# Side-chain substitutions in a minibinder against a CinA C-terminal domain

The target is a CinA C-terminal domain-containing protein from Alphaproteobacteria. Its binding site combines a β-strand, whose backbone is available for hydrogen bonding, with an adjacent helical surface.

Target sequence: MQDMETGQRRLIAALRDSSLRLAAAESCTGGQLAALIARDVDLGPHLDRGFVVYSASSKCQLLGVARADVERSDAVNPEVAESLARGALAHSEADLAIGITGFCGPQQRDEEVGLVYLAAAARGGAFTAQQFHFGDIGRERVLDRTVAAALALLATLARGQRVTSLAAEAGGETG

Starting minibinder, 67 residues: MEELIREFELKGRRVYVYYYEDEDGNPNYTIYIEPLDPDDPHYNPKHFGNISEEQVEEILEYLKEIL

Predicted starting complex, target first:
Amino acid sequence: MQDMETGQRRLIAALRDSSLRLAAAESCTGGQLAALIARDVDLGPHLDRGFVVYSASSKCQLLGVARADVERSDAVNPEVAESLARGALAHSEADLAIGITGFCGPQQRDEEVGLVYLAAAARGGAFTAQQFHFGDIGRERVLDRTVAAALALLATLARGQRVTSLAAEAGGETG
Amino acid sequence: MEELIREFELKGRRVYVYYYEDEDGNPNYTIYIEPLDPDDPHYNPKHFGNISEEQVEEILEYLKEIL
């Protein structure tokens, strides 16, 4: 289980001496990940932009998530997390992007509180995803665990990018 | 078309590495990392896709450091 401080340190270490840019697409965390990145003196220079796509329609309209995917399980599924990450890359100048969707509570119906899907994608094509079952531990704690997990997942993907000389190989984006 | 090329245990997790070639013939890899016990209340499977052979080795080395 990751805490925020450990996740921050690992992401800082993974990005050290690089010019990698980050984007975040956030549903349930509501912009908390982007804010945490922006306020950190070592991480802030790496932030390109954040997307808060709290509603189902905003996921479709802003980041191109398929309507069929947002309609399954109230957008809490691995396909949405992946589409959020890829959409954030497509609509930014970031080299790495992360997508977050989950049920952070309190429970309203029979949804699984604490179920969270994360996905992160790199402009060069590399991709990672992770599923979490944090439990019904309180909305604030689920949100905190989600942000910490997002930092850790980004760190893992960023670490994988170090073998590609990312500073020298900017994405070949033309559009 | 995916070929399992490595399967091993790492720090309480089962790791699978697959190889495939994309439509252009370029080598590509996928890593799956799963808790050994699927009934673990902290079941949190992770996977990586569309990565190179060098990225597989770097990611696996990093996981050894943090797990």

The binder's fourth strand pairs with target Phe127 and Ala129, while its helix lies against target Thr156, Arg159 and Val163. Below, residues belong to the binder unless assigned to the target, and each mutant is compared with the reference, the best design up to that point. All structures and binding effects described here come from computation, and none has been measured.

## 1. Lys46 to Met, His47 to Tyr, Ile51 to Leu

Carrying Lys46 to Met, His47 to Tyr and Ile51 to Leu, the design is predicted to bind more strongly than the starting sequence. On the pairing strand, Met46 retains target Gln130 but loses target Leu153. Tyr47 keeps its backbone hydrogen bonds and rests against target Phe127, while Leu51, in the following loop, still meets target Ala126. Asn44 loses a backbone hydrogen bond. These contacts do not explain the gain, and no substitution can be credited alone. All three enter the reference.

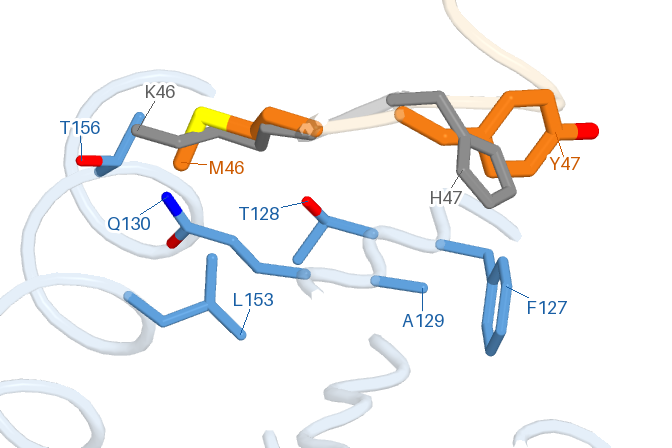
His47 to Tyr and Lys46 to Met near target Phe127, Ala129, Gln130 and Leu153, with old side chains gray, new ones orange and target residues blue. Here and below, any dashes link polar atoms that lie close in one sampled model; only those that persist from model to model count as bonds in the text.

## 2. Leu51 to Val, Gln55 to Pro, Tyr62 to Phe

Modelling of Leu51 to Val, Gln55 to Pro and Tyr62 to Phe indicates severely impaired binding. In the reference, Leu51 meets target Ala126, Gln55 skims the surface, and Tyr62 lies against target Thr156 and Arg159. The mutant cannot be placed reliably, so its contacts are unknown. Proline lacks an amide hydrogen and may distort the helix, although the other substitutions could contribute. The reference stands.

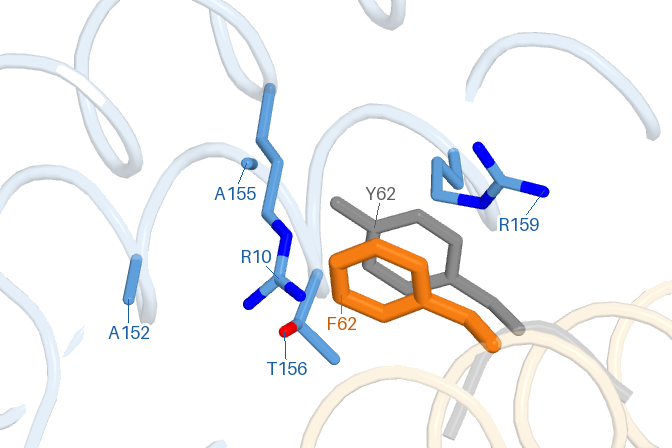
Tyr62 to Phe near target Ala155, Thr156 and Arg159.

## 3. Phe48 to Leu, Gln55 to Met, Leu63 to Lys

With Phe48 to Leu, Gln55 to Met and Leu63 to Lys, engagement with the target is expected to remain steady. The smaller Leu48 keeps target Thr128 but no longer reaches target Thr156, to which Lys63 now hydrogen-bonds. Met55 fits more closely than glutamine against target Ala126, Gly160 and Gln161, while Pro45 loses its backbone bond to target Gln131. Gains and losses may cancel, and nothing is carried forward.

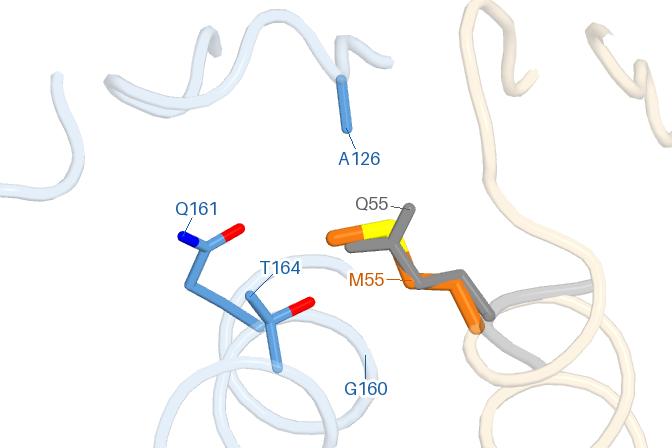
Gln55 to Met near target Ala126, Gly160, Gln161 and Thr164.

## 4. Asn44 to Thr, Phe48 to Met, Leu63 to Lys

The mutant combining Asn44 to Thr, Phe48 to Met and Leu63 to Lys is predicted to bind about as well as the reference. Met48 preserves phenylalanine's contacts, and Lys63 again bonds to target Thr156. In the loop, residue 44 trades target Phe132 for hydrogen bonds to target Gln130 and Gln131, and His42 pairs with the backbone of target His133. These may offset the separation of Pro45 from target Gln131. The reference is unchanged.

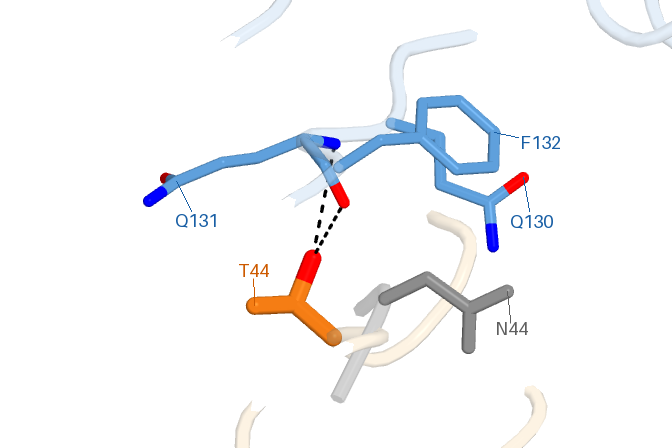
Asn44 to Thr near target Gln130, Gln131 and Phe132.

## 5. Tyr47 to Leu, Leu63 to Glu, Glu65 to Asp

Together, Tyr47 to Leu, Leu63 to Glu and Glu65 to Asp produce much looser computed binding. Leu47 keeps tyrosine's partners, and Glu63 hydrogen-bonds to target Thr156. The shorter Asp65 gives up a marginal contact with target Arg159, and Pro45 leaves target Gln131. Removing an aromatic ring beside target Phe127, or bringing a carboxylate into the helical interface, may be costly, but neither effect is isolated. The mutant is discarded.

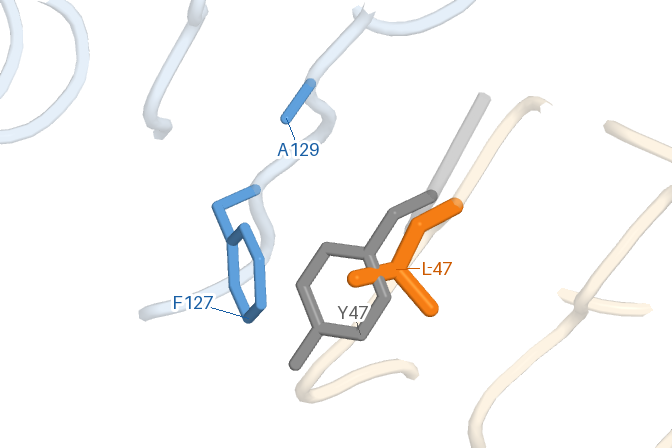
Tyr47 to Leu near target Phe127 and Ala129.

## 6. Ile66 to Met

Carrying Ile66 to Met, the design is predicted to be a weaker binder than the reference. Both side chains meet target Arg10 from the end of the helix, yet Pro45 loses its contacts with target Gln131. A compact, branched residue may seat the helix better than flexible methionine, though the local contacts show no difference. Isoleucine stays.

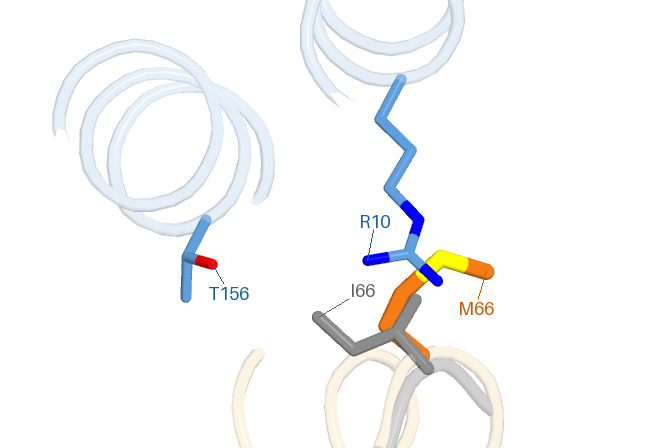
Ile66 to Met near target Arg10 and Thr156.

## 7. Pro45 to Val, Tyr62 to Glu, Glu65 to Asp

For Pro45 to Val, Tyr62 to Glu and Glu65 to Asp, the model gives greatly impaired binding. Glu62 forms a salt bridge with target Arg159 and Asp65 with target Arg10, while Ile66 shifts from target Arg10 to target Thr156. Val45 lacks proline's backbone bond to target Gln131 and only grazes the strand. The new charge pairs apparently cannot repay the loss of a rigid loop residue and a broad aromatic surface. None of these substitutions is kept.

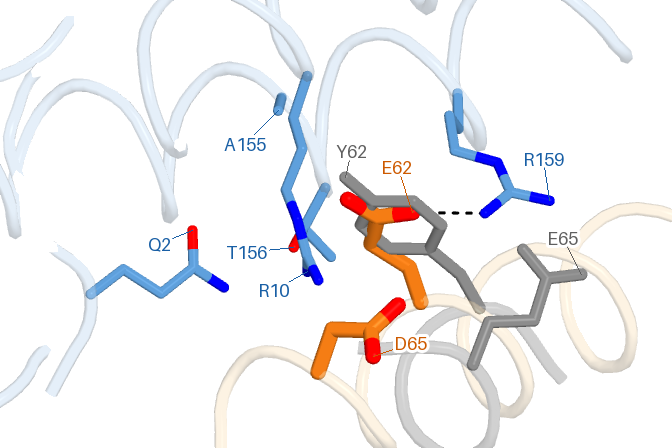
Tyr62 to Glu and Glu65 to Asp near target Arg10, Thr156 and Arg159.

## 8. Tyr19 to Lys, Gly49 to Glu, Ile66 to Val

With Tyr19 to Lys, Gly49 to Glu and Ile66 to Val, engagement is expected to intensify. Glu49 keeps the backbone bond to target Phe127 and adds packing against it; glutamate also generally suits a strand better than glycine. Val66 still meets target Arg10, and position 19, on the second strand, has no persistent target contact before or after. Tyr47, Asn50 and Leu63 gain packing, suggesting a closer overall fit. The three substitutions enter the reference as a group.

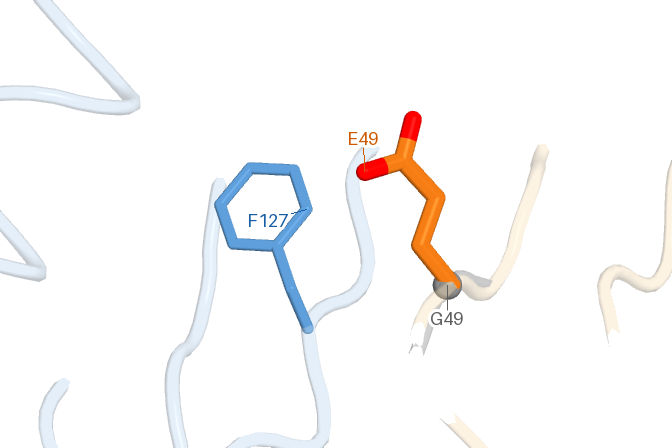
Gly49 to Glu beside target Phe127.

## 9. Arg13 to Tyr

The Arg13 to Tyr mutant is predicted to bind better than the reference. Neither side chain at this second-strand position makes lasting contact with the target. Elsewhere, Gln55 settles against target Gly160 and Glu49 loses its packing with target Phe127. The benefit may be indirect, through the binder's own fold or charge, but the contacts do not establish a cause. Tyr13 is carried forward.

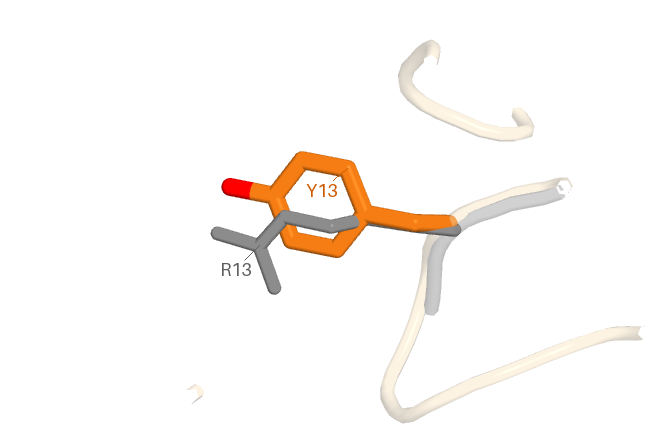
Arg13 to Tyr, with no target residue close enough to be drawn.

## 10. Leu51 to Ala

Leu51 to Ala produces looser modelled binding. Leucine lightly touches target Ala126, whereas alanine has no stable target contact. Renewed packing by Glu49 and a salt bridge from Glu65 to target Arg159 do not compensate. Leucine's bulk may support the loop joining strand to helix, and it is retained.

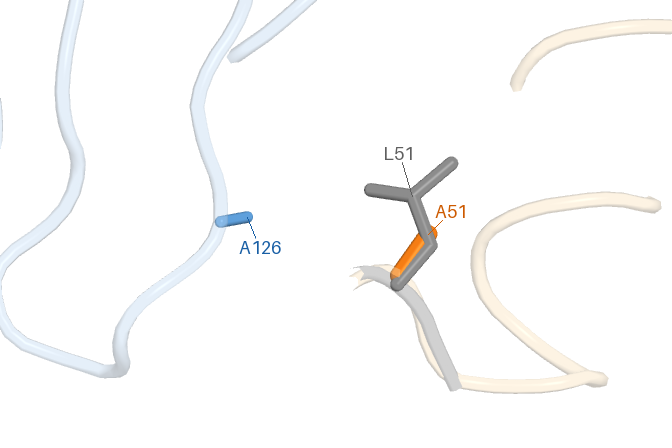
Leu51 to Ala near target Ala126.

## 11. Ser52 to Thr

Carrying Ser52 to Thr, the design is predicted to bind much like the reference. This loop position loses a faint contact with target Thr164, to which Gln55 gains a hydrogen bond. An extra methyl group seems to matter little at this margin of the interface, and serine stays.

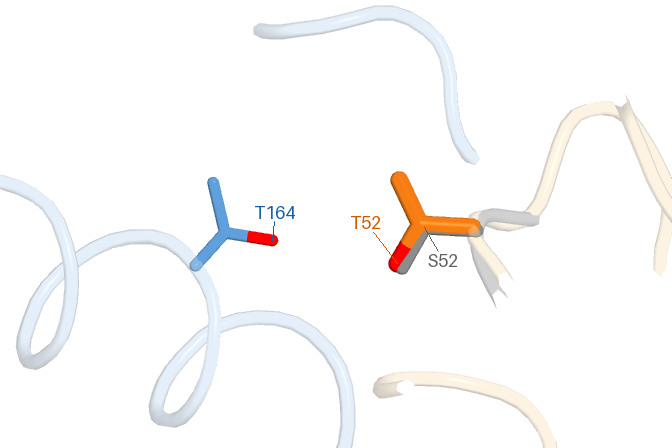
Ser52 to Thr near target Thr164.

## 12. Glu2 to Lys

Modelling of Glu2 to Lys indicates essentially unaltered binding. Neither residue engages the target, which may explain why the charge reversal is tolerated. Glu65 gains a salt bridge with target Arg159, while Gln55 loses packing against target Gly160. The substitution is not adopted.

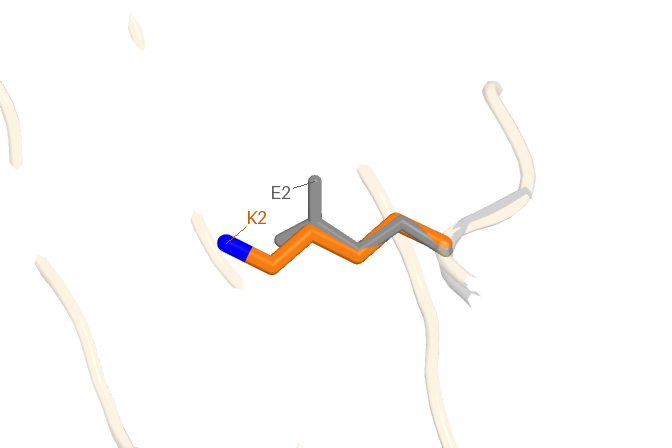
Glu2 to Lys, with no target residue near enough to show.

## 13. Tyr43 to His, Asn44 to Glu, Val66 to Gln

With Tyr43 to His, Asn44 to Glu and Val66 to Gln, engagement is expected to fade sharply. His43 loses tyrosine's light contacts, Glu44 lacks asparagine's backbone bond to target Gln130, and Pro45 separates from target Gln131. Gln66 adds hydrogen bonds to target Arg10 and Thr156 but, like methionine, replaces a β-branched side chain with a longer, flexible one. Either the loop or the helix end could be responsible. The reference stands.

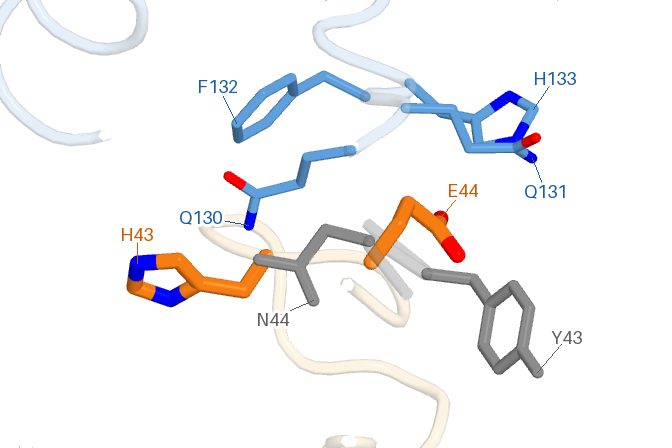
Asn44 to Glu and Tyr43 to His near target Gln130, Gln131, Phe132 and His133.

## 14. Asn28 to Thr

The Asn28 to Thr mutant and the reference are predicted to bind about equally. This third-strand position has no sustained target contact with either side chain. Glu49 regains packing against target Phe127 without evident benefit, and asparagine is kept.

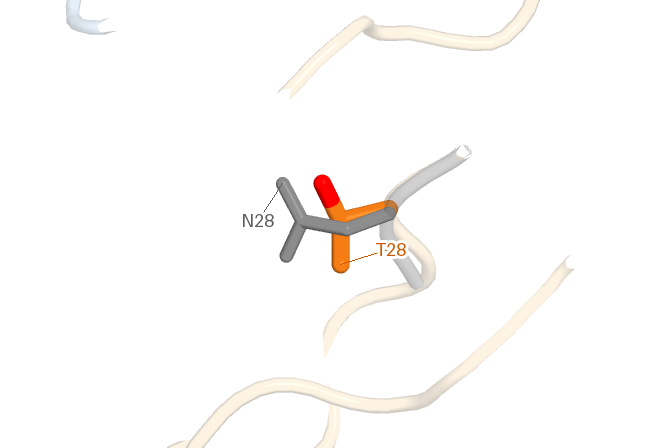
Asn28 to Thr, with no target residue within drawing distance.

## 15. Pro45 to Ile, Met46 to Ile, Glu49 to Gly

Together, Pro45 to Ile, Met46 to Ile and Glu49 to Gly produce far looser computed binding. Positions 45 and 49 keep their backbone bonds, but Ile45 loses packing against target Gln131, Ile46 no longer reaches target Leu153, and Asn44 loses its bond to target Gln130. Sparser packing and a more flexible strand plausibly combine, although their shares cannot be separated. The mutant is discarded.

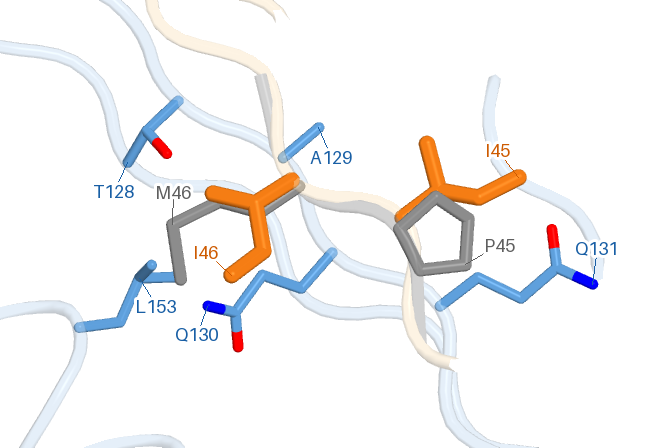
Met46 to Ile and Pro45 to Ile near target Gln130, Gln131 and Leu153.

## The resulting design and the target's preferences

The best design is mutant 9, which is predicted to bind far better than the starting sequence, with a confidently modelled interface. It carries Tyr13, Lys19, Met46, Tyr47, Glu49, Leu51 and Val66.

Final sequence: MEELIREFELKGYRVYVYKYEDEDGNPNYTIYIEPLDPDDPHYNPMYFENLSEEQVEEILEYLKEVL

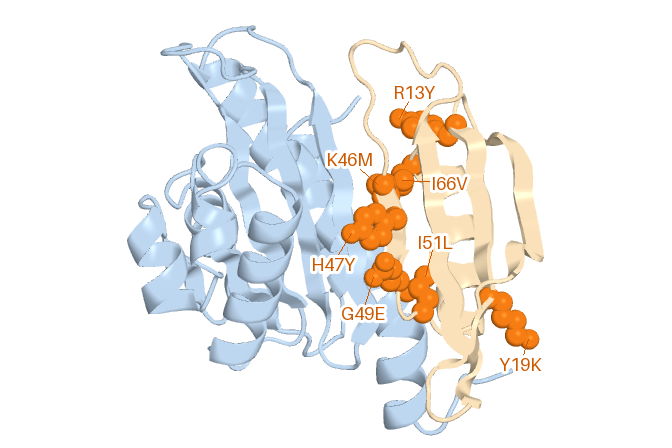
The whole final complex, with the target pale blue, the binder pale orange and side chains that differ from the start as orange spheres.

The predictions favor a binder whose residues 44 to 50 form backbone-mediated hydrogen bonds along target Gly125 to Gln131. The preferred combination has Asn44 and a rigid Pro45 in the loop, a long nonpolar side chain at 46, an aromatic ring at 47 beside target Phe127, and glutamate rather than glycine at 49. Position 48 appears to accept several hydrophobic residues. Most of these preferences are inferred from grouped substitutions.

On the helix, the favored design places Gln55 against target Gly160, Glu58 and the aromatic Tyr62 against target Arg159, and a compact, β-branched hydrophobic residue at 66 against target Arg10. Single substitutions also support leucine over alanine at 51 and tyrosine over arginine at 13, despite little or no direct contact.

The predictions disfavor combinations that put proline within the helix, introduce acidic residues at 62 or 63 alongside Asp65, or replace Pro45. Added salt bridges and hydrogen bonds do not reliably improve modelled binding, which appears to depend more on preserving strand pairing and close packing together.